# An antibody Fv on an elongation factor-like protein: what does each replacement do?

## The starting design

What is the target, and how does the antibody sit on it? The target is a translation elongation factor-like protein from Chloroflexota, perhaps one domain of it. Structures and outcomes alike are computed, not measured: a model predicts each complex and judges binding from the predicted interface.

Target sequence: MTNGERIGEVTHYYNKISVAVVKLSQDLKVGDSVHFLGRHTDLQQEITSMQIEHQSVTEVTAGDEVAIKVKQRVRRGDSVFKLTEE

The binder is an antibody Fv with a heavy chain (HC) and a light chain (LC). Residues are counted straight along each chain, not by an antibody scheme.

Starting design, HC and LC: VH: QVQLVQSGAEVKKPGASVKVSCKASGYTFTDYFMSWVRQAPGQGLEWMGVILNPDLIKYAQKLQGRVTMTTDTSTSTAYMELRSLRSDDTAVYYCARRTHYSFDVWGQGTTVTVSS VL: DIQMTQSPSSLSASVGDRVTITCRASEDVSKYLSWYQQKPGKAPKLLIYAASKLHTGVPSRFSGSGSGTDFTLTISSLQPEDFATYYCQQYSYGITFGQGTKLEIK

This is the structural model for those sequences.
């Protein structure tokens, strides 16, 4: 098990609805485990919901910005890693 | 075999600094986070911070401003420097390889004693 | 920070006993919890990650369960080499360890 691949970066955070916008460089799906990491952020969670253009999606391909419900505050510039099972 | 080997014990006076090294072998050094964890005598484990690379470092809030973590990828070595030492910094300092899930490999520990 | 509280702080048991140690998180940590064993003078060793997954080489008498805030480590048949202090550790938001549970053999 490695530290996984960096799959994106947080571009915006909406505090009132606890949503992070992430620019993806790799695919992501509901049920994946992700790790948000930055100078003020160390958060791991499962992806429970994602939206593109206000519509719920279950899979997103690389190159898109996706809105992800997050359990805790994240910051613009935080790295996002997709975890693999070990 | 995966192994983390730490530098030897240190005795320091209050106000000094200490820098502990942790040499990794048996795996691709840049593929894993490195964390530092300390344990005061008779106490539990206290997380100090994590580093992947110079752009991705997070320190424990309590230690922010006094700790610096670095790596040298050419020698597969991680370093932890703690400055402005106090007597309550007396502890065993461990490096530990962090996966996203856990600390799966630990160094043998480095005893740092801070006494006047 | 998420506080991790272990119970009991210490216990004594006999070889062959079933031993249960609990860990409570102050906030939901989902499945992001690990258990470690530490013997005196030694570094901790990983036993279980993701609440219930056995680390490679860990004997099957060790098991973990729980999700959210309440977690349990179980040793189904205690062996002499299981004398140690056990720590839980959450990794959902930051990193925090429980205070430890010392297991002694009667």
């Amino acid at each position: 098990m490695t530290n996984g691949e960096r799959i994106g970066e947080v571009t915006h955070y909406y505090n009132k609805i606890s949503v992070a916008v992430v620019k993806l460089s790799q695919d992501l799906k509901v049920g994946d485990s992700v790790h948000f990491l930055g100078r003020h952020t160390d958060l791991q969670q499962e992806i429970t919901s994602m939206q593109i253009e206000h519509q719920s999606v279950t899979e997103v391909t690389a190159g898109d910005e996706v809105a992800i419900k997050v359990k805790q505050r994240v910051r613009r510039g935080d790295s996002v890693f997709k975890l693999t099972e070990e | 075999q995966v192994q983390l080997v730490q530098s030897g014990a240190e005795v320091k006076k209050p106000g000094a600094s200490v820098k502990v090294s942790c040499k990794a072998s048996g795996y691709t050094f840049t593929d894993y986070f490195m964390s530092w964890v300390r344990q005061a005598p008779g106490q539990g484990l206290e997380w100090m911070g994590v580093i992947l690379n110079p752009d991705l470092i997070k320190y424990a809030q309590k230690l922010q401003g006094r700790v610096t973590m670095t790596t040298d990828t050419s020698t597969s070595t991680a370093y932890m420097e703690l400055r402005s030492l106090r007597s309550d910094d007396t502890a065993v300092y461990y490096c530990a390889r962090r996966t996203h899930y856990s600390f799966d490999v630990w160094g043998q520990g480095t005893t740092v004693t801070v006494s006047s | 920070d998420i506080q991790m509280t272990q119970s009991p702080s210490s216990l004594s048991a006999s070889v062959g006993d079933r031993v249960t140690i609990t860990c409570r998180a102050s906030e939901d940590v989902s499945k992001y919890l690990s258990w470690y064993q530490q013997k005196p003078g030694k570094a901790p060793k990983l036993l279980i990650y993701a609440a219930s997954k056995l680390h490679t080489g860990v004997p099957s008498r060790f098991s973990g369960s729980g999700s959210g805030t309440d977690f349990t480590l179980t040793i189904s048949s205690l062996q002499p080499e299981d004398f140690a202090t056990y720590y839980c550790q959450q990794y959902s938001y930051g990193i925090t360890f429980g205070q430890g549970t010392k297991l002694e053999i009667k």

In the starting model, the HC covers the target's first residues and a greasy patch. HC Asp31, Tyr32 and Phe33, in CDR-H1, meet target Met1, Thr2 and Asn3. HC Leu52 and Leu56, in CDR-H2, lie against target Phe81, and Leu56 also reaches Leu37. In CDR-H3, HC Arg98 forms a salt bridge with target Asp42, while HC His100 sits among Asn3, His35, Phe81 and Leu83.

The LC takes the neighbouring strand. LC Tyr32 rests on target Gln44 and Gln45, and the backbones of LC Ser92 and Gly94 pair with those of target Gln44 and Asp42. LC Lys53 forms a salt bridge with target Glu85.

## HC leucine for Lys58, LC isoleucine for Tyr93

What follows from putting leucine in place of HC Lys58 in CDR-H2 and isoleucine in place of LC Tyr93 in CDR-L3? The pair is predicted to be very helpful, and both replacements enter the template. HC Lys58 packs on target His40, Thr41 and Asp42; Leu58 packs on Arg39, His40 and Asp42. LC Tyr93 packs on Leu43 and Gln72, whereas Ile93 makes only light contact there. One plausible reason is that leucine brings no second positive charge close to target Arg39. The two shares cannot be separated.

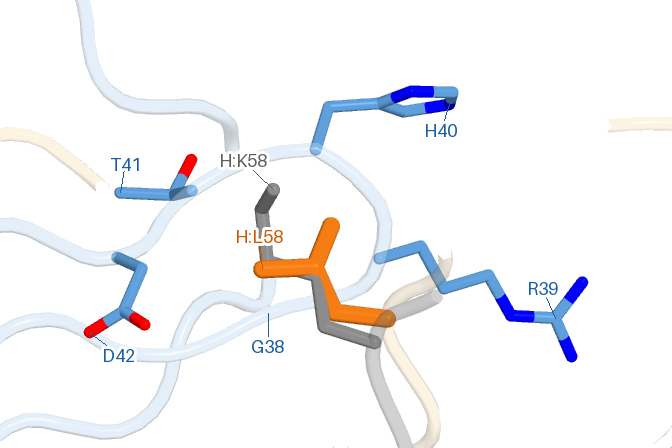
Close-up of HC leucine (orange) in place of Lys58 (gray), with target Arg39, His40, Thr41 and Asp42 in blue. Dashes in these pictures mark polar contacts in a single prediction; the text counts only contacts that most of the models share.

## HC isoleucine for Leu56, lysine for Leu58, glutamine for Thr99; LC glycine for Val29

Does the template gain from isoleucine at HC Leu56, lysine back at HC Leu58, glutamine at HC Thr99 in CDR-H3 and glycine at LC Val29 in CDR-L1? This set ranks lower, so the template stands. HC Ile56 still packs on target Leu37, and Lys58 regains Thr41 while keeping Arg39, His40 and Asp42. HC Gln99 and LC Gly29 touch the target only lightly, as their predecessors do. Lysine's charge near target Arg39 may again be a cost, though four changes arrive together.

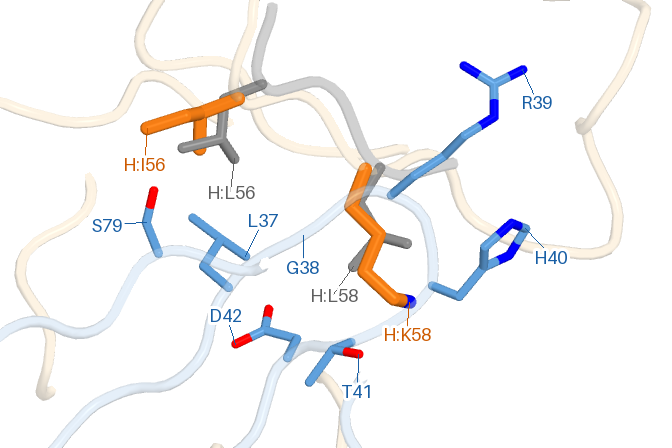
Close-up of HC lysine in place of Leu58 and isoleucine in place of Leu56, with target Leu37, Arg39, His40 and Asp42.

## HC tryptophan for Tyr32, LC leucine for Ile93

Can larger contact surfaces help, with tryptophan in place of HC Tyr32 in CDR-H1 and leucine in place of LC Ile93? The calculation disfavors this pair, and neither is kept. Yet both residues gain contact: HC Trp32 packs on target Thr2, and LC Leu93 on Leu43 and Gln72. Elsewhere, target Lys71 loses hydrogen bonds from the backbone of LC Asp28 and the side chain of LC Ser92. Those lost polar links may outweigh the added packing.

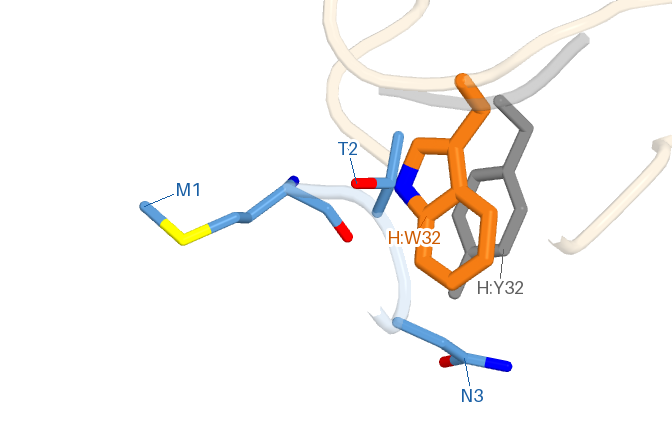
Close-up of HC tryptophan in place of Tyr32, with target Met1, Thr2 and Asn3.

## HC tyrosine for Leu52, isoleucine for His100; LC isoleucine for Tyr32, aspartate for Gly94

What if tyrosine replaces HC Leu52, isoleucine replaces HC His100, isoleucine replaces LC Tyr32 in CDR-L1 and aspartate replaces LC Gly94 in CDR-L3? Predicted affinity is far lower, and the template is unchanged. HC Tyr52 gains packing on target Phe81, but Ile100 loses Phe81 and the hydrogen bond to His35. LC Tyr32 packs on Gln44, Gln45 and Glu46 and hydrogen-bonds to Ser33 and Glu46; Ile32 keeps only the packing on Gln44. LC Asp94 retains its backbone pairing with Asp42. Isoleucine has neither tyrosine's ring nor its hydroxyl, which may be part of the cost.

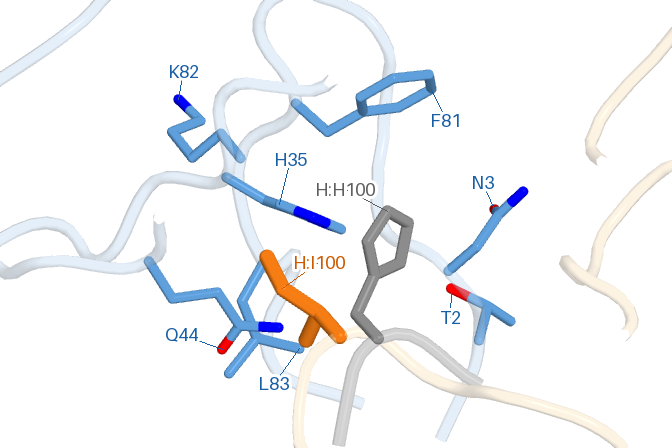
Close-up of HC isoleucine in place of His100, with target Asn3, His35, Gln44, Phe81 and Leu83.

## LC threonine for Tyr32, LC phenylalanine for Ser92

How does the LC fare with threonine in place of Tyr32 and phenylalanine in place of Ser92? This pair is predicted to be very harmful and is dropped. LC Thr32 only grazes target Gln44, so the packing and hydrogen bonds of Tyr32 vanish. LC Phe92 packs on Leu43, Gln44 and Lys71 and keeps its backbone pairing with Gln44, but loses the serine side chain's hydrogen bonds to Lys71 and the Gln44 backbone. Threonine is probably too small to fill tyrosine's place, though the trial does not isolate it.

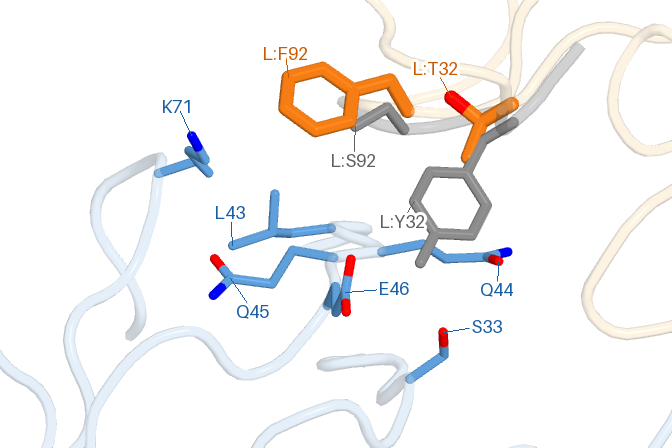
Close-up of LC phenylalanine in place of Ser92 and threonine in place of Tyr32, with target Ser33, Gln44, Glu46 and Lys71.

## HC aspartate for Thr99, HC tryptophan for His100

Will CDR-H3 accept aspartate in place of HC Thr99 beside tryptophan in place of HC His100? The calculation strongly disfavors it, and the template remains. Thr99 has only light contact with target Asn3, while His100 is central, reaching Asn3, His35, Phe81, Leu83 and, through its backbone, Gln44. The model cannot place the variant reliably, so its new contacts are unknown. Tryptophan's bulk may not fit where histidine sits, but that remains a guess.

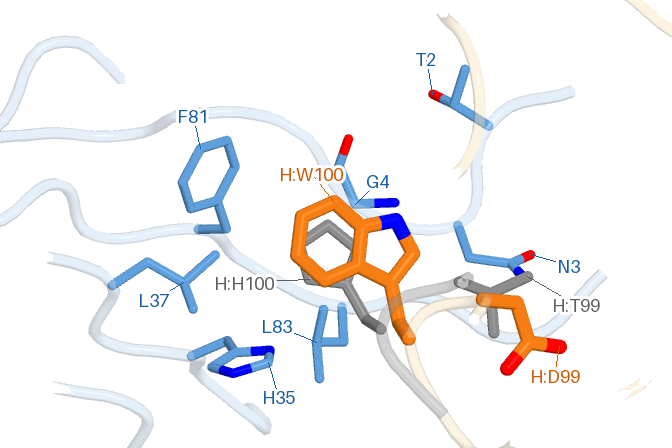
Close-up of HC tryptophan in place of His100 and aspartate in place of Thr99, with target Asn3, His35, Phe81 and Leu83.

## HC glutamine for Asp31, LC glutamate for Ile93

What do glutamine in place of HC Asp31 and glutamate in place of LC Ile93 do? Together they rank far lower and are not kept. The contacts alone suggest otherwise: the backbone of HC Gln31 gains a hydrogen bond to target Asn3, and LC Glu93 packs on Leu43 and Gln72 and hydrogen-bonds to Gln72. Swapping a greasy side chain for a charged one may carry a cost that the contacts do not show.

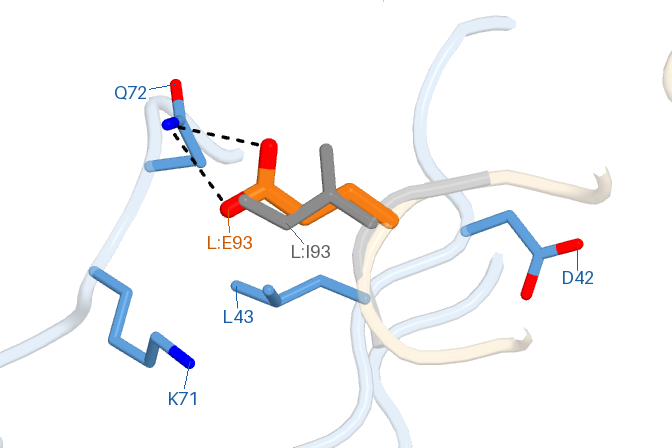
Close-up of LC glutamate in place of Ile93, with target Asp42, Leu43, Lys71 and Gln72.

## HC serine for Asp31, HC glycine for His100

Is the HC weakened by serine in place of Asp31 and glycine in place of His100? The pair is predicted to be harmless, ranking about level, and the template stays as it is. HC Ser31 packs on target Thr2. HC Gly100 loses the packing on Asn3, His35, Phe81 and Leu83 and the hydrogen bond to His35, keeping only its backbone bond to Gln44. HC Phe33 gains packing on Phe81, but the contacts do not really explain why so large a loss costs so little.

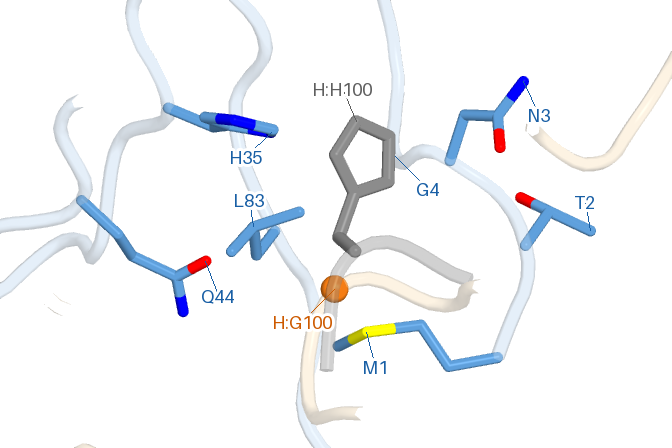
Close-up of HC glycine in place of His100, with target Asn3, His35, Gln44 and Leu83.

## HC alanine for Leu58, LC lysine for Ser92

Where does the design land with alanine in place of HC Leu58 and lysine in place of LC Ser92? It ranks lower, and both are set aside. HC Ala58 only brushes target Gly38 and Arg39, giving up the packing on His40 and Asp42. LC Lys92 keeps its backbone pairing with Gln44 but loses the side-chain bonds to Lys71 and the Gln44 backbone. Two positive charges, LC Lys92 and target Lys71, are likely to be poor neighbours.

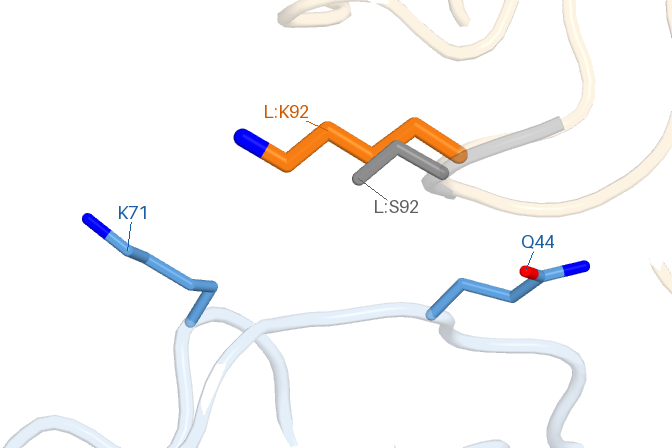
Close-up of LC lysine in place of Ser92, with target Gln44 and Lys71.

## HC serine for His100, LC glutamine for Ile93

Can small or polar side chains serve, with serine in place of HC His100 and glutamine in place of LC Ile93? Predicted affinity is lower, so the template holds. HC Ser100 still packs on target Asn3 and Leu83 and keeps its backbone bond to Gln44, but loses His35 and Phe81. LC Gln93 packs on Gln72. The contacts do not say why this falls below the trial with glycine at HC position 100, where even more contact is lost; the partner replacements differ.

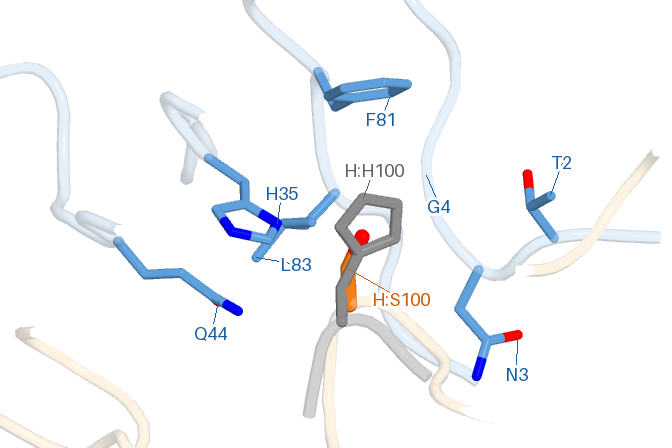
Close-up of HC serine in place of His100, with target Asn3, His35, Gln44, Phe81 and Leu83.

## LC glutamate for Ser92, LC lysine for Ile93

Do opposite charges side by side in CDR-L3 help, with glutamate in place of LC Ser92 and lysine in place of LC Ile93? This pair is predicted to be harmful and goes no further. LC Glu92 does form a salt bridge with target Lys71 and keeps its backbone pairing with Gln44. LC Lys93, however, packs on Lys71 and Gln72, and its like charge may offset that gain. HC Tyr101, in CDR-H3, also loses its packing on Asn3 and Leu83.

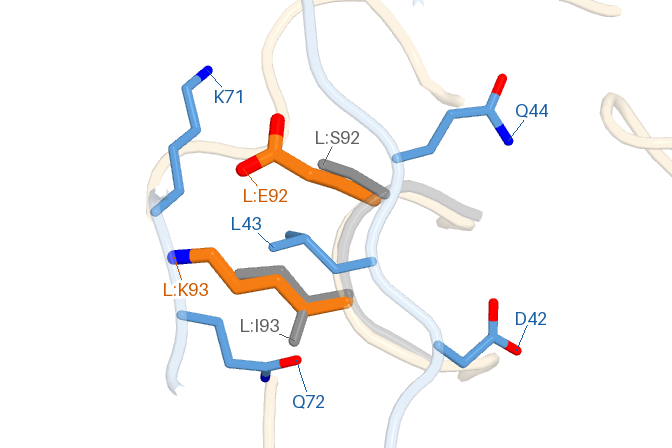
Close-up of LC glutamate in place of Ser92 and lysine in place of Ile93, with target Gln44, Lys71 and Gln72.

## HC leucine for Phe33, valine for Leu58; LC lysine for Tyr32, phenylalanine for Lys53

What becomes of the complex with leucine at HC Phe33, valine at HC Leu58, lysine at LC Tyr32 and phenylalanine at LC Lys53 in CDR-L2? It ranks far lower, leaving the template alone. No reliable placement emerges, so only the old contacts can be read: HC Phe33 on target Leu37, HC Leu58 on Arg39, His40 and Asp42, LC Tyr32 on Gln44, Gln45 and Glu46, and LC Lys53 lightly near Glu86. Losing the ring of LC Tyr32 may matter, but none of the four can be singled out.

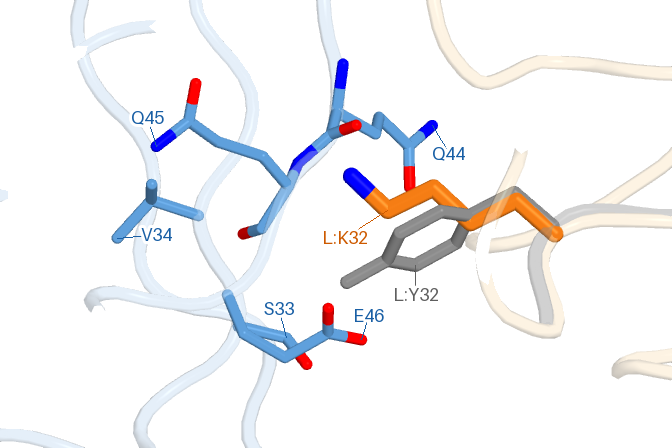
Close-up of LC lysine in place of Tyr32, the variant laid onto the earlier design's pose, with target Ser33, Gln44, Gln45 and Glu46.

## HC leucine for Phe33, HC tryptophan for Tyr101

How do leucine in place of HC Phe33 and tryptophan in place of HC Tyr101 perform as a pair? The calculation favors them, and both join the template. HC Leu33 keeps target Leu37 and adds Met1. HC Tyr101 packs on Asn3 and Leu83; Trp101 holds both, adds Thr84 and hydrogen-bonds through its side chain to the Thr84 backbone. Tryptophan's larger aromatic surface probably contributes, but the pair is not separated.

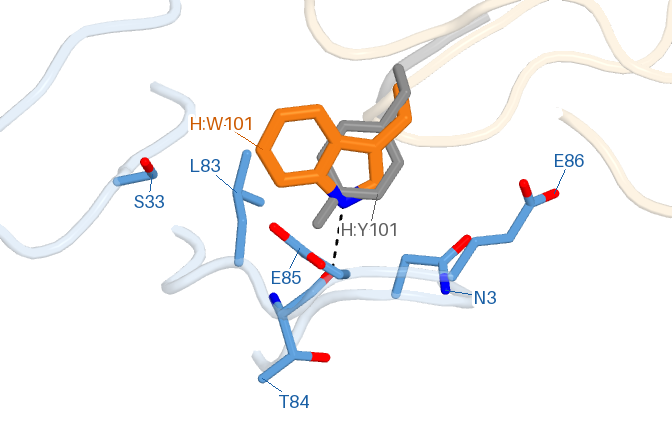
Close-up of HC tryptophan in place of Tyr101, with target Asn3, Leu83, Thr84 and Glu85.

## HC asparagine for Leu58, LC phenylalanine for Tyr32

Does it matter if asparagine replaces HC Leu58 and phenylalanine, which lacks only the hydroxyl, replaces LC Tyr32? The outcome is about level, and the template is retained. HC Asn58 makes only light contacts from target Gly38 to Asp42. LC Phe32 gives up every side-chain hydrogen bond of Tyr32 but still packs on Gln44, Gln45 and Glu46, and adds Ser33. The preserved ring may be what keeps the change harmless.

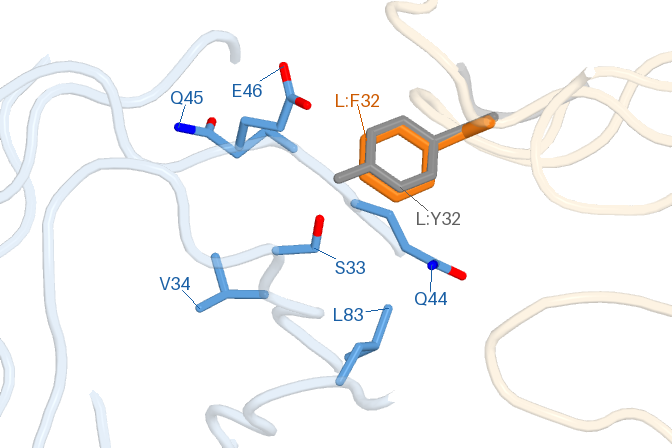
Close-up of LC phenylalanine in place of Tyr32, with target Ser33, Gln44, Gln45 and Glu46.

## HC serine for Asp31, HC alanine for Tyr32

How much rests on the tip of CDR-H1, tested with serine in place of HC Asp31 and alanine in place of HC Tyr32? Little, it seems: the variant ranks about the same, and the template does not change. The backbone pairing of HC residue 31 shifts from target Met1 to Thr2. HC Tyr32 packs on and hydrogen-bonds to Thr2, while Ala32 merely touches Met1. These contacts at the target's first residues may add little to predicted binding.

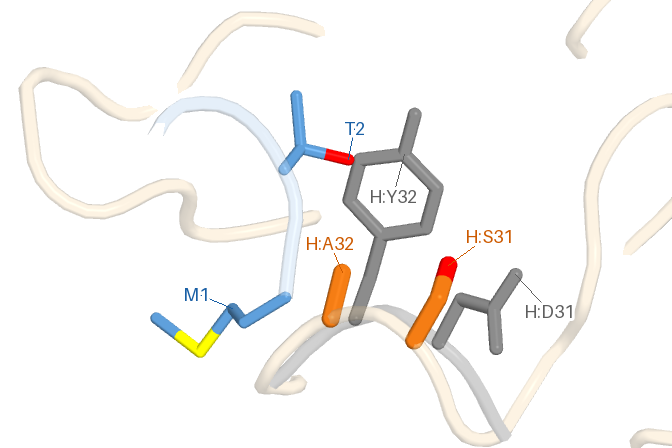
Close-up of HC serine in place of Asp31 and alanine in place of Tyr32, with target Met1 and Thr2.

## HC leucine for Arg98, LC phenylalanine for Tyr91

What if leucine replaces HC Arg98 in CDR-H3 and phenylalanine replaces LC Tyr91 in CDR-L3? Predicted affinity is far lower, and neither is adopted. HC Arg98 forms a salt bridge with target Asp42, and LC Tyr91 packs on Gln44. The variant has no dependable modelled placement, but leucine carries no charge to answer Asp42, a likely though unisolated part of the loss.

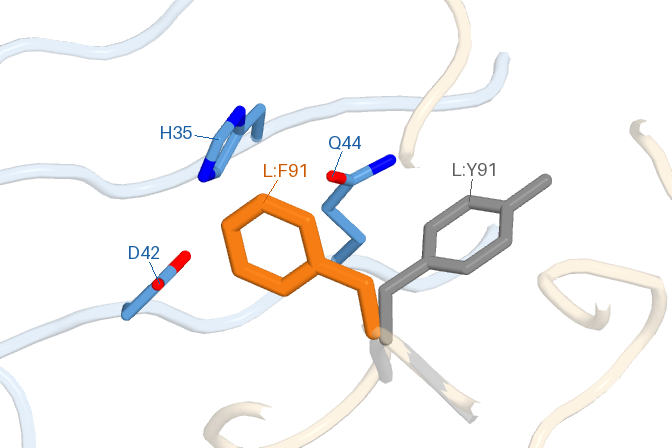
Close-up of LC phenylalanine in place of Tyr91, the variant laid onto the earlier design's pose, with target His35, Asp42 and Gln44.

## HC valine for Ile57, methionine for Phe103; LC tryptophan for Tyr49, phenylalanine for Gly94

What do valine at HC Ile57 in CDR-H2, methionine at HC Phe103 in CDR-H3, tryptophan at LC Tyr49 in the framework and phenylalanine at LC Gly94 bring? The set ranks higher, and all four enter the template. LC Phe94 keeps the backbone pairing with target Asp42 and adds packing on His40 and Asp42. LC Trp49 packs on Glu85, where Tyr49 packs on Glu86. HC Val57 stays lightly near Arg39, and HC Met103, like Phe103, has no steady contact. The new aromatic surface at LC position 94 is a plausible contributor, not a proven one.

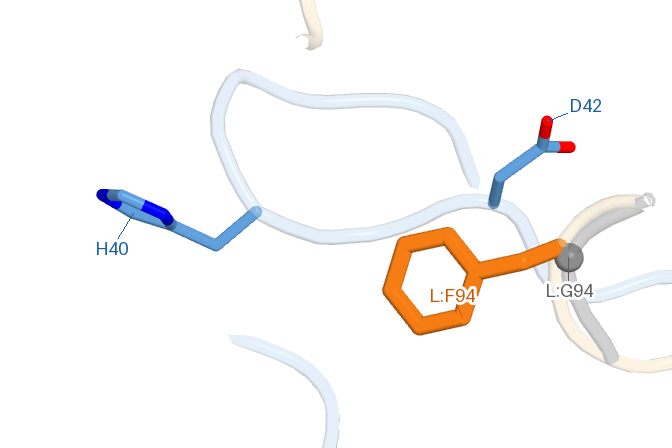
Close-up of LC phenylalanine in place of Gly94, with target His40 and Asp42.

## HC serine for His100, LC phenylalanine for Tyr32

Can the template spare two polar side chains at once, with serine in place of HC His100 and phenylalanine in place of LC Tyr32? The pair is predicted to be very harmful, and the template stands. HC Ser100 keeps its backbone bond to target Gln44 and packing on Leu83, but loses Met1, His35 and Phe81. LC Phe32 packs on Ser33, Gln44 and Gln45 without the hydrogen bonds of Tyr32. Losing polar links on both chains together may be what costs so much.

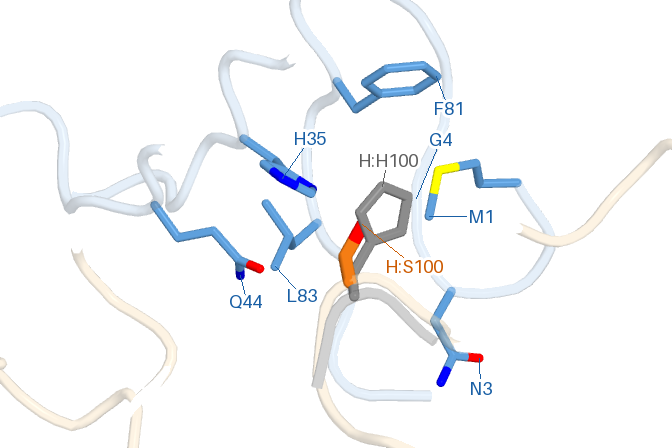
Close-up of HC serine in place of His100, with target Met1, His35, Gln44, Phe81 and Leu83.

## The best design

Which design ranks highest overall? It is the template carrying the valine, methionine, tryptophan and phenylalanine set on top of the two earlier favored pairs, and it ranks far above the start.

Final design, HC and LC: VH: QVQLVQSGAEVKKPGASVKVSCKASGYTFTDYLMSWVRQAPGQGLEWMGVILNPDLVLYAQKLQGRVTMTTDTSTSTAYMELRSLRSDDTAVYYCARRTHWSMDVWGQGTTVTVSS VL: DIQMTQSPSSLSASVGDRVTITCRASEDVSKYLSWYQQKPGKAPKLLIWAASKLHTGVPSRFSGSGSGTDFTLTISSLQPEDFATYYCQQYSIFITFGQGTKLEIK

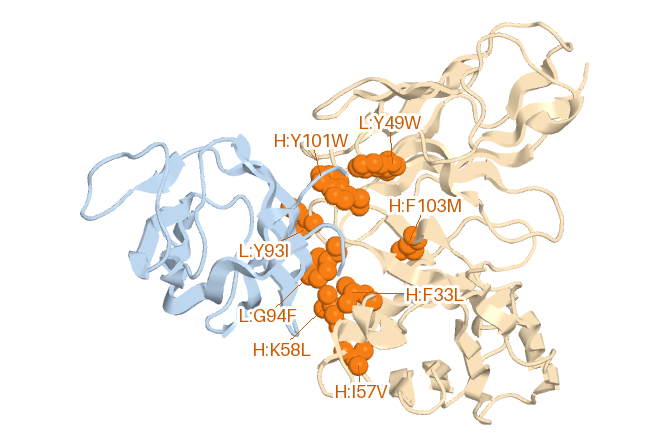
The whole final complex, target pale blue and binder pale orange, with the side chains that differ from the start as orange spheres.

## What this target wants from a binder

Which positions carry the interface? The predictions favor a positive charge at HC Arg98 facing target Asp42, and a broad aromatic residue at HC position 101 over Asn3, Leu83 and Thr84. At HC position 58, leucine beside Arg39 and His40 does best; lysine and alanine appear in lower-ranked sets, though asparagine comes out level in its pair.

What does the LC need? An aromatic ring at position 32, against target Gln44 and Gln45, looks important: isoleucine, threonine and lysine all appear in far lower-ranked sets, while phenylalanine is level in one pair and not in another. Serine at position 92 outlasts phenylalanine, lysine and glutamate, even though glutamate gains a salt bridge. Isoleucine at 93 outlasts leucine and the polar or charged options. At 94, phenylalanine sits in a favored set and aspartate in a disfavored one.

What should be avoided, and what stays open? The predictions advise against extra positive charge near target Lys71 or Arg39, and against trading away several polar contacts at once. HC His100 is usually worth keeping, yet glycine there comes out level in one pair. The tip of CDR-H1 seems tolerant of small side chains. Because every trial combines replacements, these preferences are leads, not isolated effects.